# Shaping a nanobody to the surface of a DUF86 protein

The nanobody in this study covered a mostly helical surface of a bacterial DUF86 domain-containing protein, where a hydrophobic hollow lay beside a helix bearing both charged and small nonpolar side chains. All structures and outcomes described here were computed, not measured.

Target sequence: MKPSERDAAHLWDMLDTARRAQELAAGVSYDALMADIRTRYALERALEIIGEAARRVSPTLRAKHPEIPWKGILGFRNVLAHEYGEIDYRRLHTIATEKIPALISALQQILGEQPAT

Starting nanobody: QVQLVESGGGLVQAGGSLRLSCAASGRIDSSYVMGWFRQAPGKERESVAAINLGGGAAHYADSVKGRFTISRDNSKNTVYLQMNSLKPEDTAVYYCAAMLLSTLFSPNDTSYWGQGTQVTVSS

Numbering is sequential along each chain and follows no antibody scheme. Of the nanobody's three binding loops, CDR3 reached into the hollow around target Ile73, Phe76 and Ile95, CDR1 touched target Ala102, and CDR2 ran along the helix toward target Gln109. Each variant was made from, and compared with, the best design so far, called the working design.

## CDR3 and CDR1 around target Lys99 and Ala102

Asparagine in place of Ser111 was predicted to weaken binding. This CDR3 serine had formed a hydrogen bond with target Lys99, whereas asparagine only grazed the lysine. The longer amide probably could not reproduce the geometry of the hydroxyl, and new contacts elsewhere in CDR3 did not compensate.

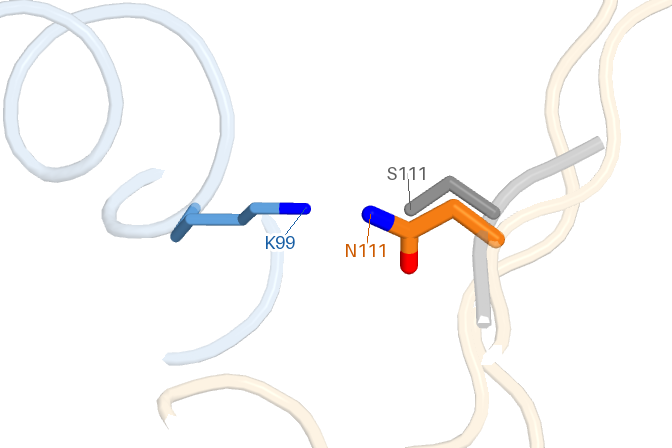
Asparagine (orange) in place of binder Ser111 (gray), with target Lys99 (blue). Here and below, any dashes link polar atoms that lie close in one sampled model; the discussion ignores those that don't recur across predictions.

Glutamate in place of Leu104 was predicted to be strongly deleterious. The CDR3 leucine had rested against target Lys99, Ala102 and Leu103, and without it no reliable complex could be modelled. Although the lysine offered an opposite charge, burying a carboxylate among mostly nonpolar atoms was probably too costly.

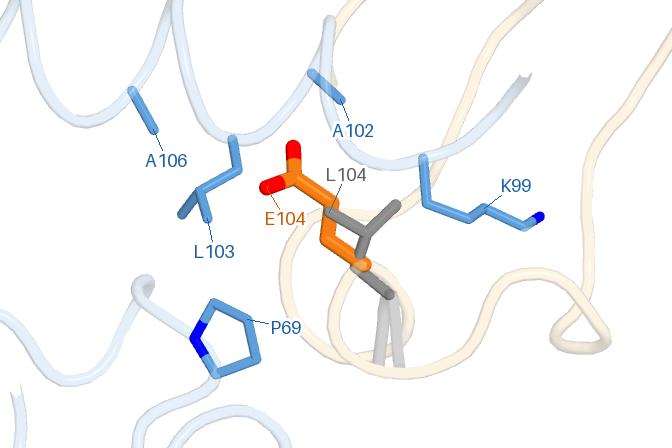
Glutamate in place of Leu104, overlaid on the earlier pose near target Lys99, Ala102 and Leu103.

With isoleucine in place of Val33 in CDR1, the design ranked lower. Valine had touched target Ala102, and isoleucine also reached target Ser105 and Ala106. CDR2 gained backbone hydrogen bonds, while binder Asn52 and Phe105 each lost some packing. These mixed shifts did not clearly explain the result.

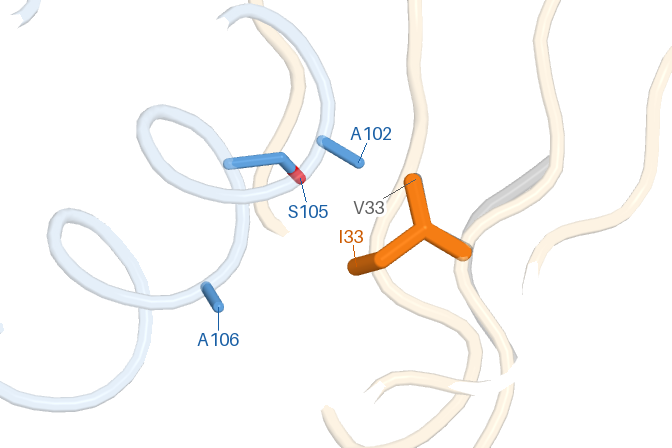
Isoleucine in place of Val33, beside target Ala102, Ser105 and Ala106.

## The hydrophobic hollow and its rim

A variant with serine in place of both Asn52 and Ala57, tyrosine in place of Phe105 and glycine in place of Ser111 ranked far lower. It had no dependable docked position. Binder Phe105 had nestled among target Pro69, Gly72, Ile73, Phe76, Ile95, Lys99 and Leu103, where an added hydroxyl may have been hard to bury. The other changes also altered contacting residues, so the cause remained open.

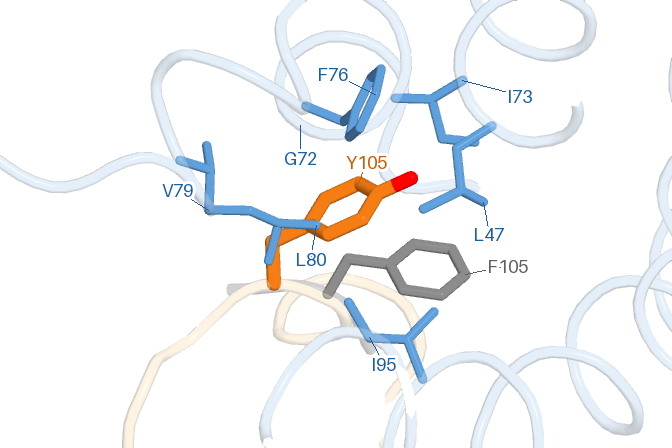
Tyrosine in place of Phe105, with target Ile73, Phe76, Val79 and Ile95.

Valine in place of Phe105, on its own, was predicted to diminish binding sharply. The nanobody could no longer be placed with confidence. A short, branched side chain presumably left much of the hollow empty, suggesting that this position needed reach as well as hydrophobicity.

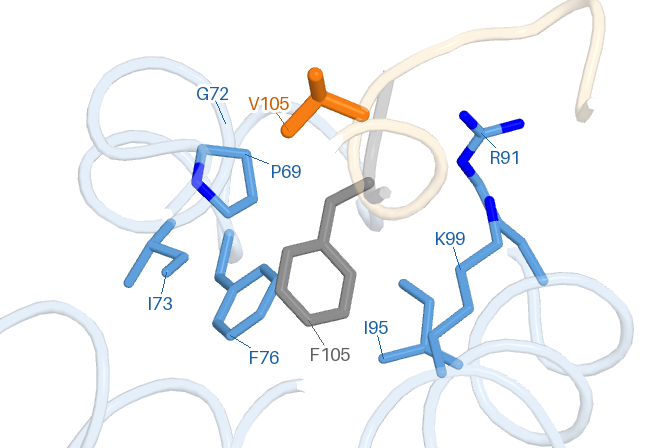
Valine in place of Phe105, with target Pro69, Ile73, Phe76 and Ile95.

Combining valine in place of Ile51, glutamate in place of Pro107 and alanine in place of Ser111 was predicted to be deleterious. The first two positions had made only glancing contact, and the glutamate found no steady partner. Alanine removed the hydrogen bond to target Lys99, a plausible cause that this variant did not isolate.

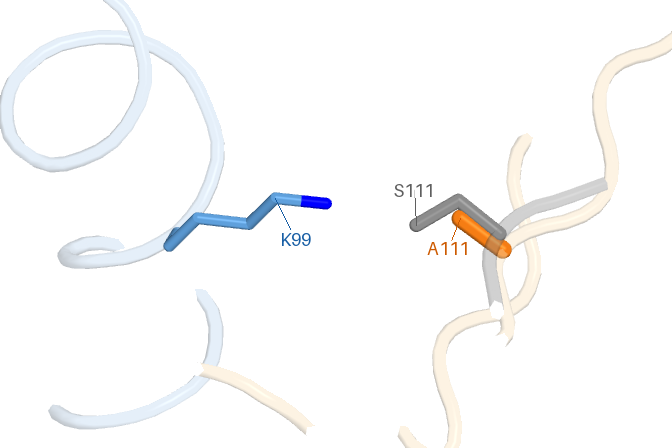
Alanine in place of Ser111, next to target Lys99.

Serine in place of Asn52, phenylalanine in place of Leu101, asparagine in place of Ser102 and methionine in place of Pro107 were together predicted to weaken binding greatly. No convincing complex emerged. Binder Leu101 had lain against target Glu67, Pro69 and Ala106, where a rigid ring may have fitted poorly. Shortening Asn52 may also have cost packing against target Ser105 and Gln109.

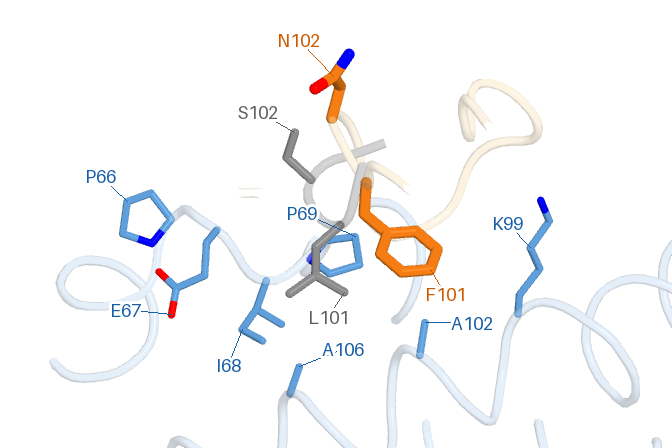
Phenylalanine and asparagine in place of Leu101 and Ser102, overlaid on the earlier pose near target Glu67, Pro69 and Ala106.

With phenylalanine in place of Leu101, asparagine in place of Ser102 and leucine in place of Phe105, the design ranked far lower. Its position on the target was again uncertain. The two changes shared with the preceding variant may have disturbed the rim, but their effect could not be separated from that of removing the ring from the hollow.

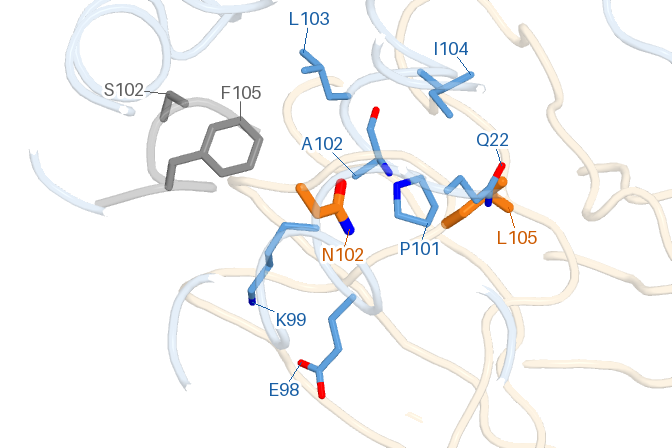
Leucine and asparagine in place of Phe105 and Ser102, overlaid on the earlier pose with target Lys99, Pro101, Ala102 and Leu103.

## CDR2 along the target helix

Valine in place of His59 was predicted to strengthen binding. Histidine had hydrogen-bonded to target Gln22 and leaned on target Pro101 and Ile104. Valine gave up the glutamine but kept both nonpolar partners, which probably suited a compact hydrocarbon better. New hydrogen bonds also joined binder Glu44 to the backbone of target Tyr30, and the backbone of binder Ala58 to target Gln108. This variant became the working design.

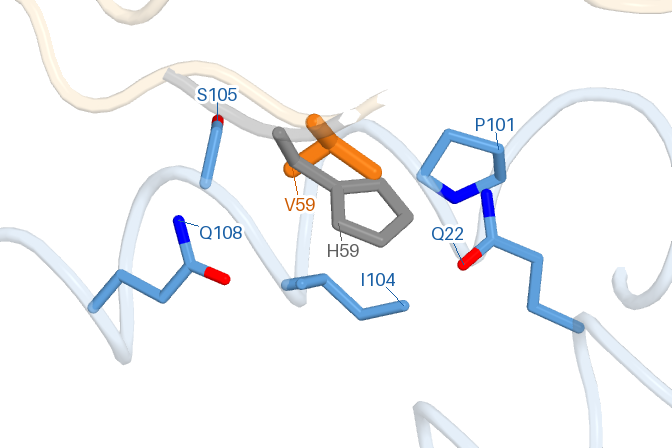
Valine in place of His59, among target Gln22, Pro101 and Ile104.

Threonine in place of Ala58 was predicted to be neutral, and the working design kept alanine. Both residues bonded to target Gln108 through the backbone, which may explain why the side chain mattered little.

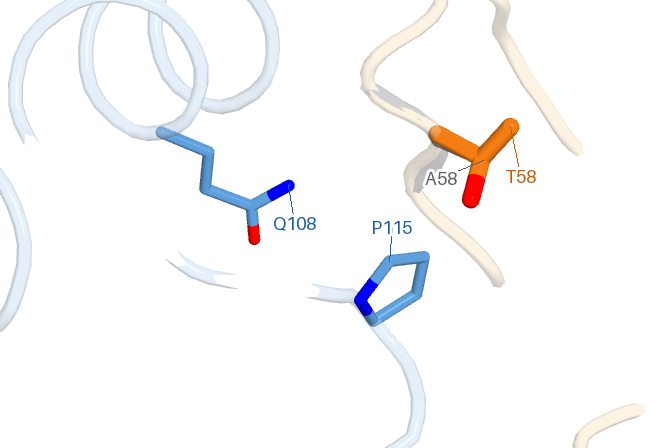
Threonine in place of Ala58, near target Gln108 and Pro115.

## CDR2 and CDR3 across the site

A variant carrying phenylalanine in place of Ala50, lysine in place of Gly56, arginine in place of Ser102 and leucine in place of Phe105 ranked lower. The new Phe50 settled against target Pro101 and Arg102 preserved a backbone bond with target Glu67, but Lys56 lost the backbone bond to target Gln109. Leu105 still occupied the hollow, gaining target Val79 while losing target Lys99 and Leu103. Leucine was thus compatible with docking, although either set of losses could have contributed to the drop.

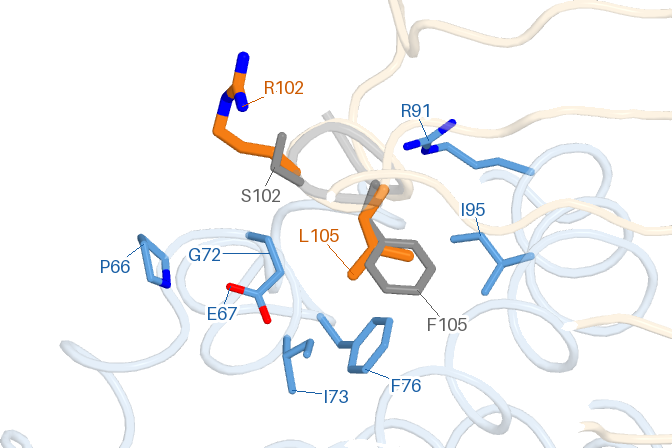
Leucine and arginine in place of Phe105 and Ser102, with target Glu67, Ile73, Phe76 and Ile95.

Proline in place of Leu101, asparagine in place of Leu104 and glutamine in place of Ser111 were jointly predicted to be highly deleterious. No trustworthy arrangement of the two proteins was found. The leucines had covered the target helix between Lys99 and Ala106, so a backbone-restricting proline and a polar amide plausibly undermined that nonpolar contact.

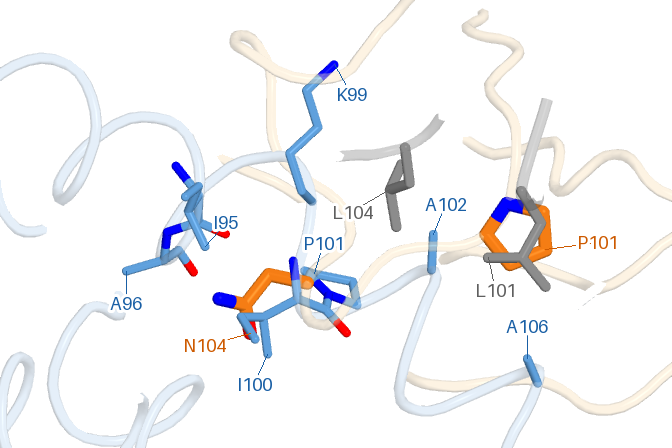
Proline and asparagine in place of Leu101 and Leu104, overlaid on the earlier pose with target Lys99, Ala102 and Ala106.

Glycine in place of both Asn52 and Leu101, with isoleucine in place of Gly55 and threonine in place of Gly56, was predicted to diminish binding severely. The complex could not be modelled reliably. Side chains that had touched target Ala102, Ser105, Ala106 and Gln109 were gone, and replacing two glycines may also have strained the CDR2 turn.

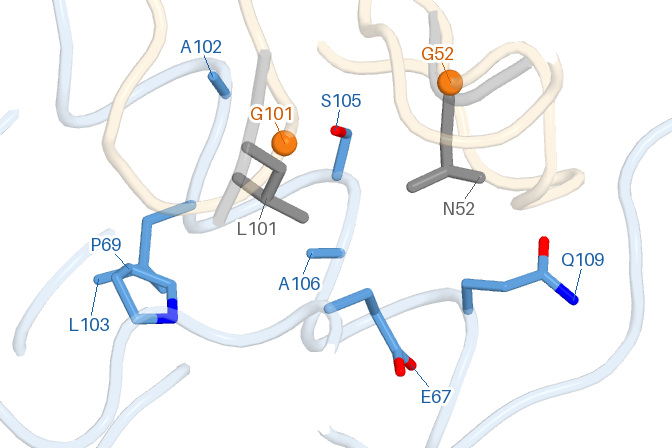
Glycine in place of Leu101 and Asn52, overlaid on the earlier pose with target Ala102, Ser105, Ala106 and Gln109.

## The target helix from Lys99 to Gln109

Aspartate in place of Ser111 was predicted to weaken binding. The hydrogen bond to target Lys99 became a salt bridge, but binder Gly56 and Ala57 lost their backbone bonds to target Gln109. The new pairing may have shifted the nanobody at the expense of CDR2.

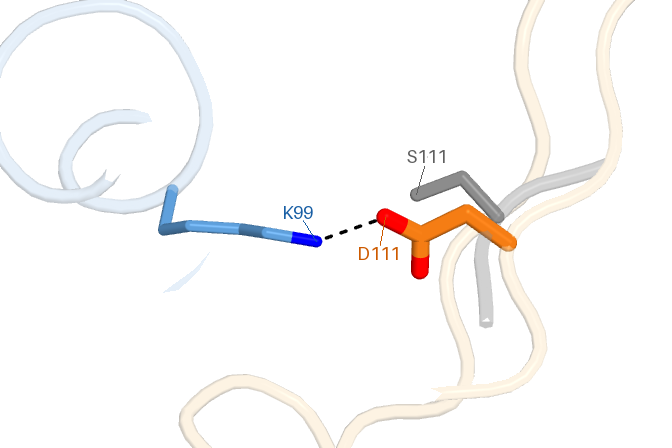
Aspartate in place of Ser111, beside target Lys99.

Together, serine in place of Ala57, threonine in place of Ala58, arginine in place of Ser102 and aspartate in place of Ser111 were predicted to boost binding. Binder Ser57 added hydrogen bonds to target Gln108 and the backbone of target Ser105, while Thr58 and Arg102 maintained existing backbone bonds. This time the salt bridge to target Lys99 coexisted with the bond from position 57 to target Gln109. Since Thr58 alone had been neutral and Asp111 alone deleterious, the gain probably came from Ser57, Arg102 or the combination. All four changes entered the working design.

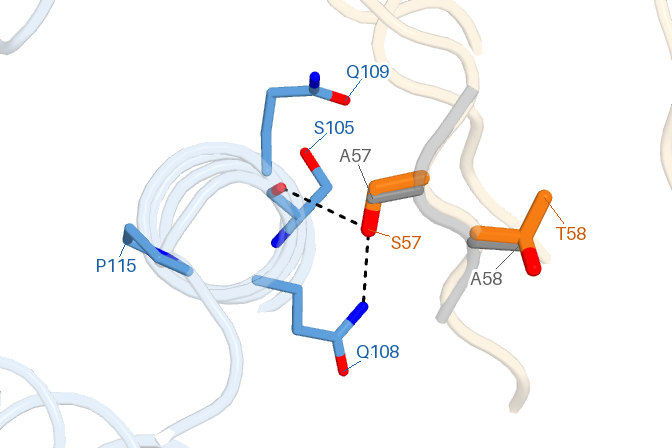
Serine and threonine in place of Ala57 and Ala58, with target Ser105, Gln108 and Gln109.

Phenylalanine in place of Asn52, alanine in place of Ser57 and proline in place of Asp109 were predicted to be beneficial as a set. Asparagine had touched target Ser105, whereas the ring spread across target Ser105, Ala106 and Gln109. Binder Ala57 surrendered the serine's side-chain bonds but kept its backbone bond, and Pro109, like the aspartate, only brushed target Lys99. Broader packing may have outweighed the lost hydrogen bonds, though no change was tested alone. All three were kept.

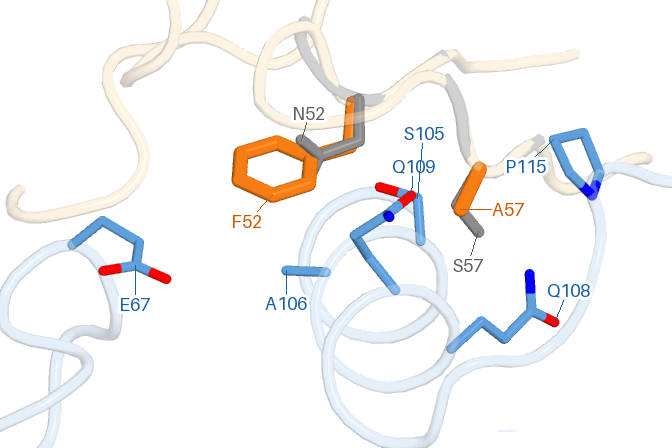
Alanine and phenylalanine in place of Ser57 and Asn52, with target Ser105, Ala106, Gln108 and Gln109.

## The interface as a whole

That variant was the best overall, ranking far higher than the start, with a confidently predicted interface. It carried Phe52, Thr58, Val59, Arg102, Pro109 and Asp111, and position 57 had returned to alanine.

Final nanobody: QVQLVESGGGLVQAGGSLRLSCAASGRIDSSYVMGWFRQAPGKERESVAAIFLGGGATVYADSVKGRFTISRDNSKNTVYLQMNSLKPEDTAVYYCAAMLLRTLFSPNPTDYWGQGTQVTVSS

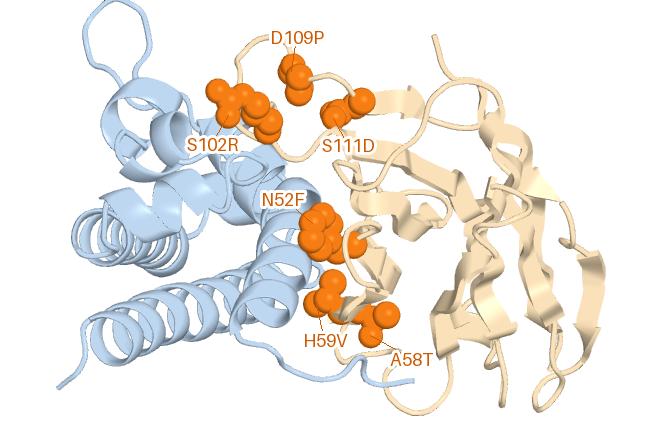
The final complex, with the target in pale blue, the binder in pale orange and side chains that differ from the start as orange spheres.

In CDR3, the predictions favored phenylalanine at binder position 105 to fill the hollow, supported by leucines at 104 and, less certainly, 101. In CDR2 they favored a compact nonpolar residue at 59, backbone bonds from 57 and 58 to target Gln109 and Gln108, and, in combination with other changes, an aromatic ring at 52. Position 111 suited a partner for target Lys99: serine, or aspartate when the CDR2 bonds survived. The framework's Phe37 and Arg45 met target Glu98 but were never varied.

The predictions disfavored a negative charge at binder position 104, a side chain as short as valine at 105 and extra bulk at 33, along with the combinations that replaced Leu101 or Gly56. An added contact was no guarantee of a higher rank, and had to be weighed against what changed across the rest of the interface.